# Interface changes in a minibinder against a ribbon-helix-helix protein

The binder covered a mostly helical surface of a ribbon-helix-helix domain-containing protein from Alphaproteobacteria, where a strip of phenylalanine, valine and leucine side chains was bordered by polar and charged residues.

Target sequence: MLQKRSVNISGHATSISLEEEFWDQLKTIAKNKRLGLNDLIAEVDESRVGNLSSELRVFVLKDVLARL

Starting minibinder, 94 residues: NDDNNAGLSPADLAAIAGLIEEIFLIFLGVFRAAAAGLSEKEAPKELEKFRKTLKSAMHKVVKRYGPSKKFVERVLARLAKKHGVNITVDLSSE

Co-folded model of the target and the binder:
């Protein structure tokens, strides 16, 4: 189920739609890196080439695969 | 309940099934997002790419946590049916 959340990135509120599983993974990754969730998302946004939601999904997938 | 899952309790297998579901849902979300807007020619190639990547991940689950390949295939088959996706993973081959 998609969940839409407003996230403040670089002083701008940005709306992000992700499945709950992806939100849960992002929270866990942020905690493990000792970052705030917004800070982690901002890091992904800085390096993104495409749609932010798509980049976040790929970022989560890469993290899951690296931990196998 | 033994499917060559030696050394794994029912609780261990339930935890591994939970991990498989977690991975499956991440893959499904990525695949569905990537498949959005693809042409009829492009969609089968994208599906095969994600199927191969999912298969590789499941081999790693087998190696690290020790469930049988048959157990993993059964869990994936149930998840695919539950989520209405036509993804089949055969772990008997590389």
């Amino acid at each position: 189920m998609l969940q839409k959340r407003s996230v403040n990135i670089s002083g701008h509120a940005t709306s992000i739609s992700l499945e709950e599983e992806f939100w849960d993974q992002l929270k866990t990754i942020a905690k493990n890196k000792r970052l705030g969730l917004n800070d982690l998302i901002a890091e992904v946004d800085e390096s993104r080439v495409g749609n932010l939601s798509s980049e976040l999904r790929v970022f989560v997938l890469k993290d899951v695969l690296a931990r196998l | 309940n033994d499917d060559n899952n030696a050394g794994l309790s029912p609780a261990d297998l339930a935890a591994i099934a939970g991990l498989i579901e977690e991975i499956f849902l991440i893959f499904l979300g990525v695949f569905r997002a990537a498949a959005a807007g693809l042409s009829e020619k492009e969609a089968p190639k994208e599906l095969e790419k994600f199927r191969k990547t999912l298969k590789s991940a499941m081999h790693k689950v087998v190696k690290r946590y020790g469930p049988s390949k048959k157990f993993v295939e059964r869990v994936l088959a149930r998840l695919a049916k539950k989520h209405g996706v036509n993804i089949t993973v055969d772990l008997s081959s590389e």

The target's hydrophobic strip comprised Phe22, Val58, Val60, Leu61, Val64, Leu65 and Leu68, with Glu21, Gln25, Ser54, Arg57 and Arg67 around it. Binder helix 1 lay along this surface, while helix 2 reached the target's C-terminal end. Each trial changed the best design so far, called the incumbent, and was compared with it. All structures and outcomes were computed, and none was tested by experiment.

## Trial 1: A33D

Ala33, on binder helix 1, rested against target Arg57. With aspartate there, predicted affinity rose, and the variant became the incumbent. Asp33 kept that contact and added a salt bridge to Arg57 and a hydrogen bond to target Ser54. Its short carboxylate side chain probably suited this polar, positively charged edge.

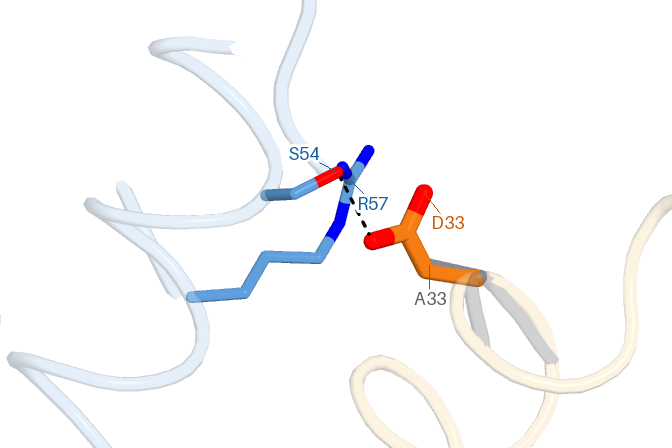
A33D beside target Ser54 and Arg57, with the old side chain in gray, the new one in orange and target residues in blue. Dashes in these pictures mark polar contacts in a single prediction; the text goes by what most predictions agree on, which may be fewer bonds.

## Trial 2: L25H/I26A/F27L

On helix 1, Leu25 touched target Glu21, Ile26 lay among Glu21, Phe22, Gln25, Val60 and Leu61, and Phe27 met Leu61 and Leu65. The variant ranked far worse and had no reliably modelled binding mode. Loss of nonpolar surface was a plausible cause, although no single change could be blamed.

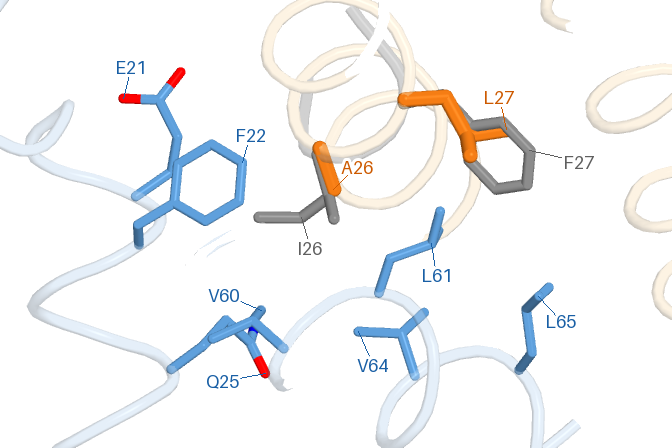
I26A and F27L overlaid on the incumbent's pose, near target Phe22, Val60, Leu61 and Leu65.

## Trial 3: K60M

Lys60, on helix 2, leaned on the target's terminal Leu68. The calculation strongly disfavored methionine. The binder shifted position, and Met60 only grazed target Leu65. These contacts did not explain why a side chain of similar length was so disruptive.

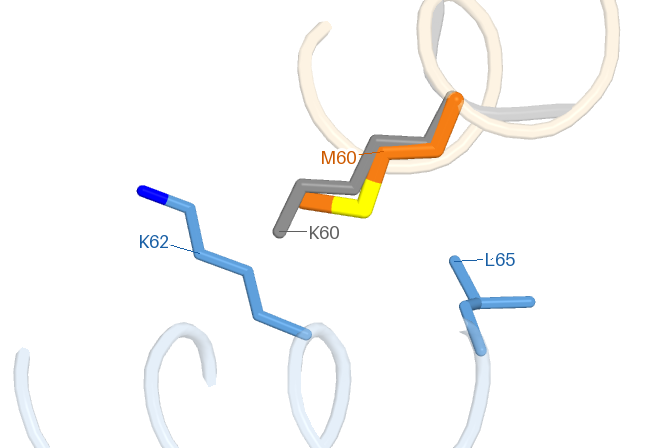
K60M near target Lys62 and Leu65, with the old binder overlaid on the new pose.

## Trial 4: V30A

Val30, on helix 1, nestled against target Phe22, Arg57 and Leu61. Predicted affinity fell sharply with alanine, and the binder could not be placed with confidence. The valine's methyl groups probably filled space on the hydrophobic strip that alanine left empty.

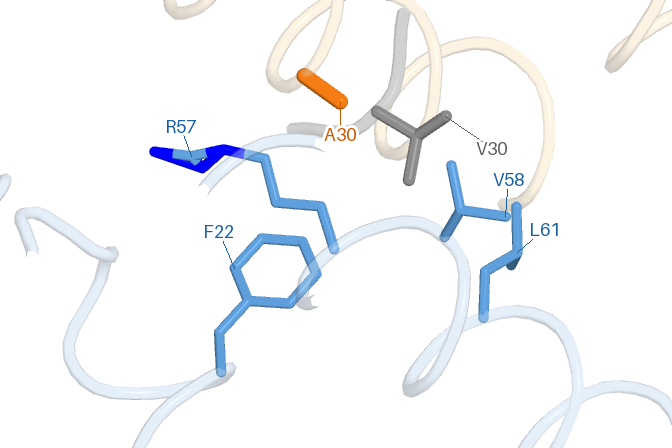
V30A with target Phe22, Arg57, Val58 and Leu61.

## Trial 5: D33M

Binder Asp33 formed a hydrogen bond to target Ser54 and a salt bridge to Arg57. The methionine variant ranked far worse, yielding no dependable complex. Alanine had supported a pose without either bond, so methionine's extra bulk may have compounded their loss.

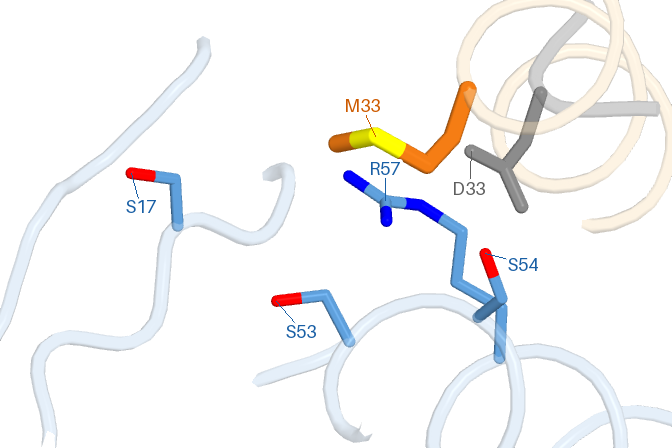
D33M with target Ser17, Ser53, Ser54 and Arg57.

## Trial 6: F27Y/A57L/R64K

Binder Phe27 contacted target Leu61 and Leu65. On helix 2, Ala57 brushed target Leu65 and Leu68, and Arg64 donated a hydrogen bond to the Arg67 backbone. Together the changes were heavily disfavored, and the binder's placement became uncertain. A hydroxyl facing leucines or crowding at position 57 could have been responsible, but the effects were not separated.

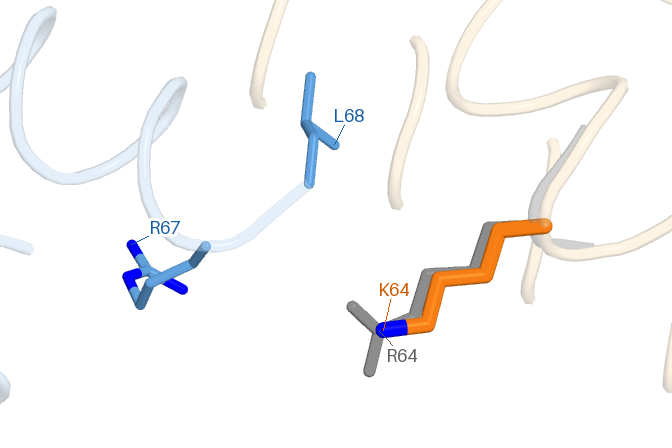
R64K overlaid on the incumbent's pose, beside target Arg67 and Leu68.

## Trial 7: I20V/D33S/K60R

Ile20, on helix 1, had no persistent target contact, whereas Asp33 engaged target Ser54 and Arg57, and Lys60 touched Leu68. This combination ranked worse. Val20 also made no lasting contact, and Arg60 stayed against Leu68 while adding hydrogen bonds to the backbone of target Leu65 and Leu68. Ser33 kept the Ser54 hydrogen bond but lost the salt bridge, a loss that may have outweighed the new bonds.

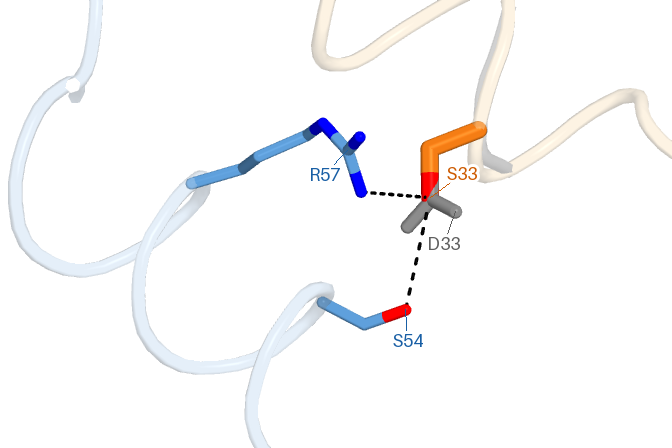
D33S beside target Ser54 and Arg57.

## Trial 8: I26W

Binder Ile26 sat centrally, against target Glu21, Phe22, Gln25, Val60 and Leu61. Tryptophan brought a large fall in predicted affinity. No trustworthy pose emerged, possibly because the rigid indole was too large to fit between the helices.

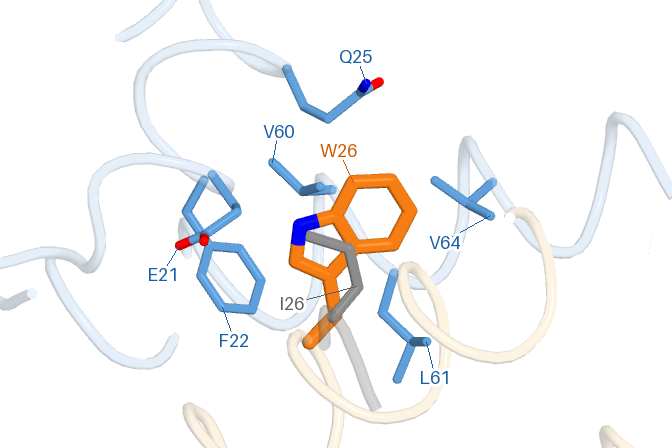
I26W among target Glu21, Phe22, Gln25, Val60, Leu61 and Val64.

## Trial 9: E22L/I26L/F27A

On helix 1, Glu22 formed a hydrogen bond to target Gln25, Ile26 occupied the central site by target Phe22, and Phe27 covered target Leu61 and Leu65. The calculation favored this variant, which became the incumbent with A33D retained.

Leu22 now lay against Gln25. Leu26 contacted target Glu21, Phe22, Gln25, Val60 and Val64, while Ala27 scarcely reached Leu61, so the aromatic ring was dispensable in this setting. A closer fit or the high helix propensity of leucine and alanine may have helped, but the gain belonged to the changes as a group.

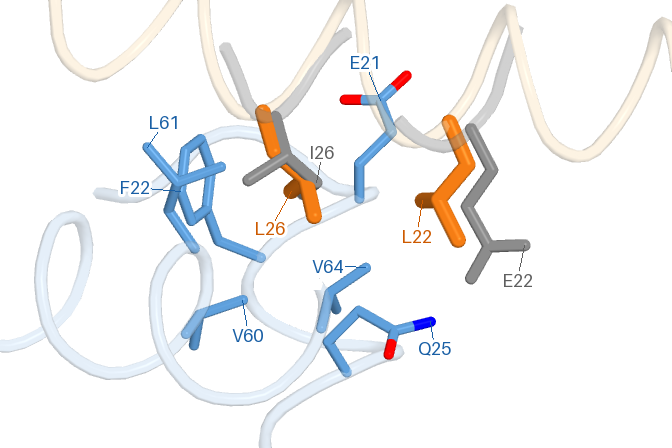
I26L and E22L with target Glu21, Phe22, Gln25, Val60, Leu61 and Val64.

## Trial 10: V30R

In the new incumbent, Val30 contacted target Phe22, Arg57, Val58 and Leu61. Arginine ranked far worse and left the binding mode unresolved. A long, positive side chain probably fitted poorly in a compact nonpolar site next to Arg57.

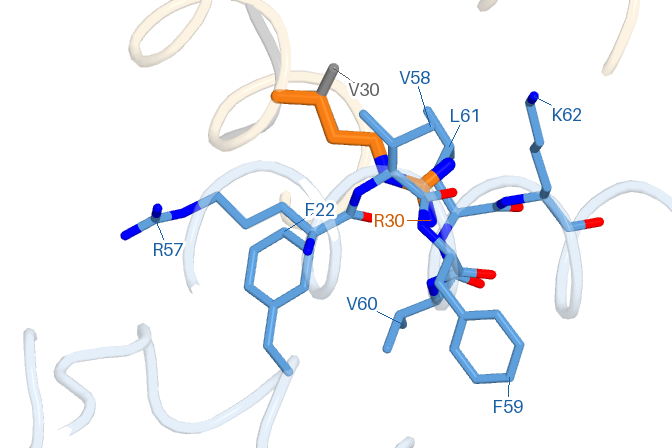
V30R overlaid on the incumbent's pose, near target Phe22, Arg57, Val58 and Leu61.

## Trial 11: I23V/L26E/D33L

On helix 1, Ile23 touched target Leu68, Leu26 filled the central site, and Asp33 bonded to target Ser54 and Arg57. Predicted affinity fell steeply, and no convincing complex was obtained. The changes put charge on the hydrophobic strip and removed it from the polar edge, and either mismatch could have contributed.

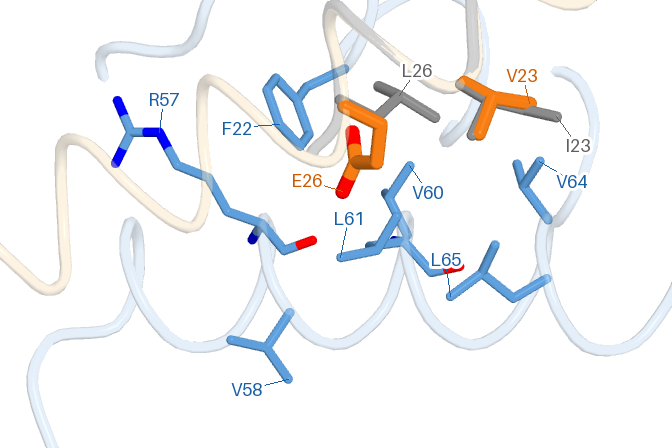
L26E and I23V overlaid on the incumbent's pose, near target Phe22, Val60, Leu61 and Val64.

## Trial 12: I23L/A57F/K60L

Binder Ile23 and Lys60 both met target Leu68, while Ala57 lightly touched Leu65 and Leu68. The calculation strongly disfavored the set and gave no reliable placement. Phenylalanine may have crowded the target's C-terminal end, although the accompanying leucines could also have disturbed the fit.

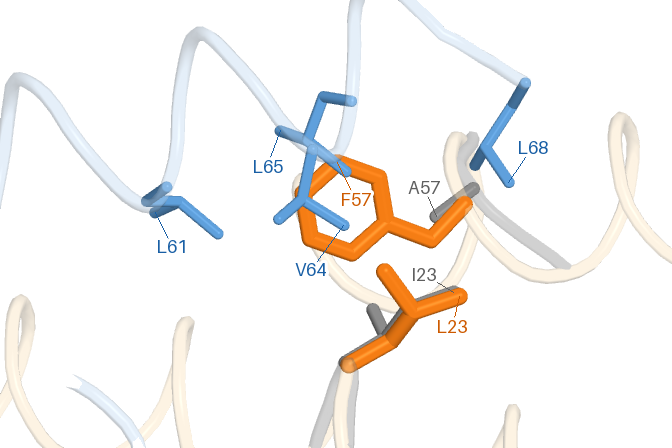
I23L and A57F overlaid on the incumbent's pose, with target Leu61, Val64, Leu65 and Leu68.

## Trial 13: L26H

Binder Leu26 lay against target Phe22, Val60 and Val64, flanked by Glu21 and Gln25. With histidine, the design ranked far worse and its orientation was uncertain. The flat, polar ring was probably a poor substitute for an aliphatic side chain in this largely hydrophobic site.

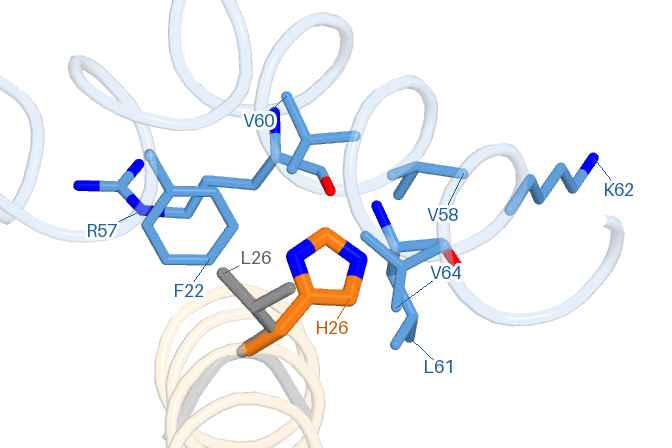
L26H overlaid on the incumbent's pose, near target Phe22, Val60, Leu61 and Val64.

## Trial 14: R64K

Binder Arg64 formed a hydrogen bond to the backbone of target Arg67. Lysine left predicted affinity essentially unchanged, and the incumbent stayed. Lys64 made the same bond, suggesting that the other changes had caused the fall in trial 6, although that trial used an earlier incumbent.

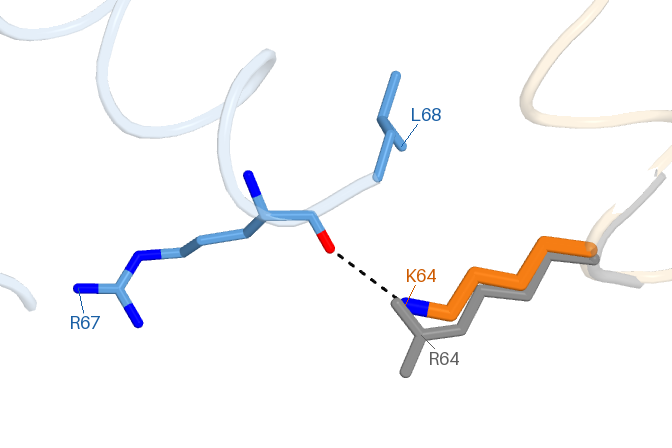
R64K beside target Arg67 and Leu68.

## Trial 15: L26F/A57I/K60V

Binder Leu26 held the central site, Ala57 skimmed target Leu65 and Leu68, and Lys60 rested on Leu68. The variant ranked far below the incumbent, with no credible binding geometry. All the new side chains were nonpolar, so shape was a likely problem, perhaps through added bulk at position 26 or 57.

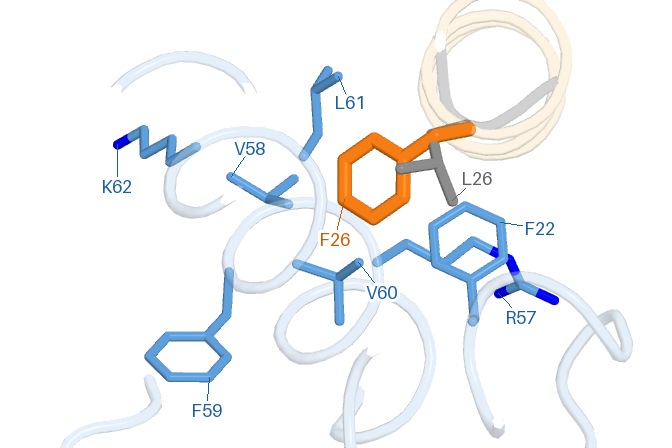
L26F overlaid on the incumbent's pose, near target Phe22, Arg57, Val60 and Leu61.

## Trial 16: I23V/L26D/K60T

Binder Ile23 and Lys60 contacted target Leu68, and Leu26 faced the site around target Phe22, Val60 and Val64. Predicted affinity fell markedly, and the complex could not be modelled reliably. The cost of burying a carboxylate at position 26 was a plausible cause, though reduced packing around Leu68 could not be excluded.

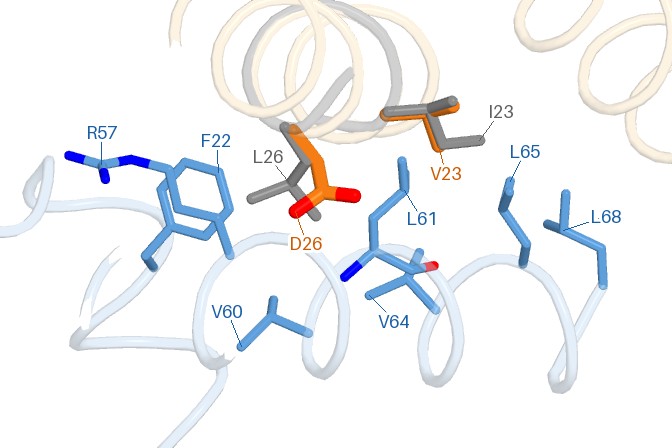
L26D and I23V overlaid on the incumbent's pose, near target Phe22, Val60, Val64 and Leu68.

## Trial 17: R64E

This change reversed the charge of binder Arg64, which bonded to the backbone of target Arg67. The variant ranked about level with the incumbent and was not carried forward. Glu64 made no lasting target contact, implying that this peripheral hydrogen bond contributed little.

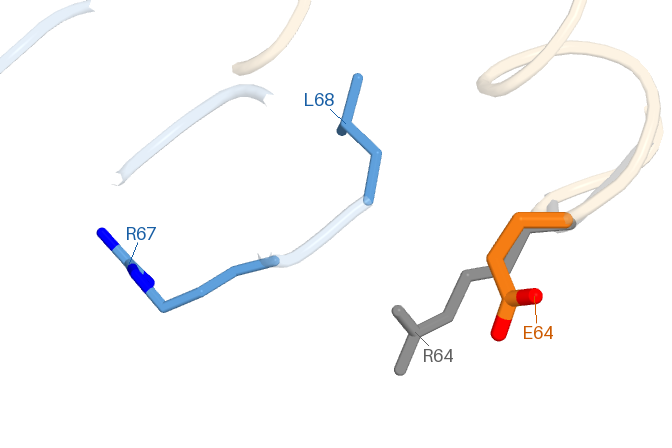
R64E beside target Arg67 and Leu68.

## Trial 18: K60I

Binder Lys60 lay against target Leu68. The calculation had no clear preference between lysine and isoleucine, so the incumbent was kept. Ile60 preserved the Leu68 contact, while binder Arg64 lost its hydrogen bond to target Arg67. Positive charge thus seemed unnecessary at position 60. Contact with Leu68, which methionine had lost, may have mattered more.

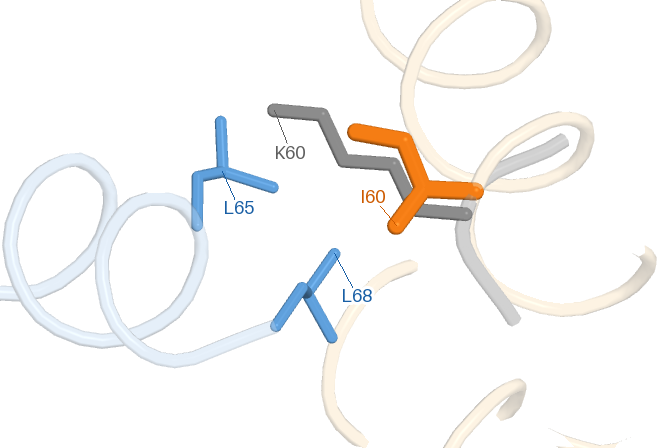
K60I beside target Leu65 and Leu68.

## The resulting design

The best design was that of trial 9. It carried E22L/I26L/F27A/A33D, ranked far better than the start and had a confidently predicted interface.

Final sequence: NDDNNAGLSPADLAAIAGLIELIFLLALGVFRDAAAGLSEKEAPKELEKFRKTLKSAMHKVVKRYGPSKKFVERVLARLAKKHGVNITVDLSSE

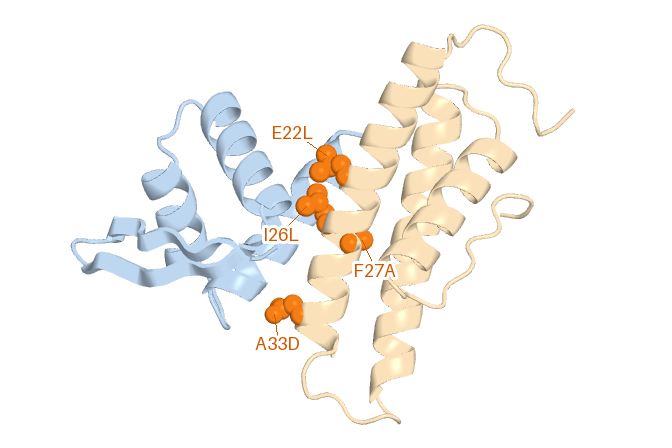
The whole final complex, with the target in pale blue, the binder in pale orange and side chains that differ from the start as orange spheres.

## What the predictions favored

Binder positions 26, 30 and 33 on helix 1 appeared to carry the interface. The predictions favored leucine or isoleucine at 26, against target Phe22 and Val60, and valine at 30, against target Phe22, Arg57, Val58 and Leu61. At 33 they favored aspartate, which paired with target Arg57 and Ser54. Binder Leu22 and Ala27 were favored together with Leu26, while Ile23 and Leu25 supplied flanking contacts that were never tested alone.

On helix 2, position 60 accepted lysine or isoleucine against target Leu68, and position 64 tolerated either charge.

The clearest things to avoid were tryptophan or histidine at 26, alanine or arginine at 30, and methionine at 33 or 60. Acidic residues, alanine or phenylalanine at 26 and larger side chains at 57 were also disfavored, although they were tried only alongside other changes. Overall, the calculation preferred medium-sized aliphatic side chains along the hydrophobic strip and a short acidic one at its positively charged edge.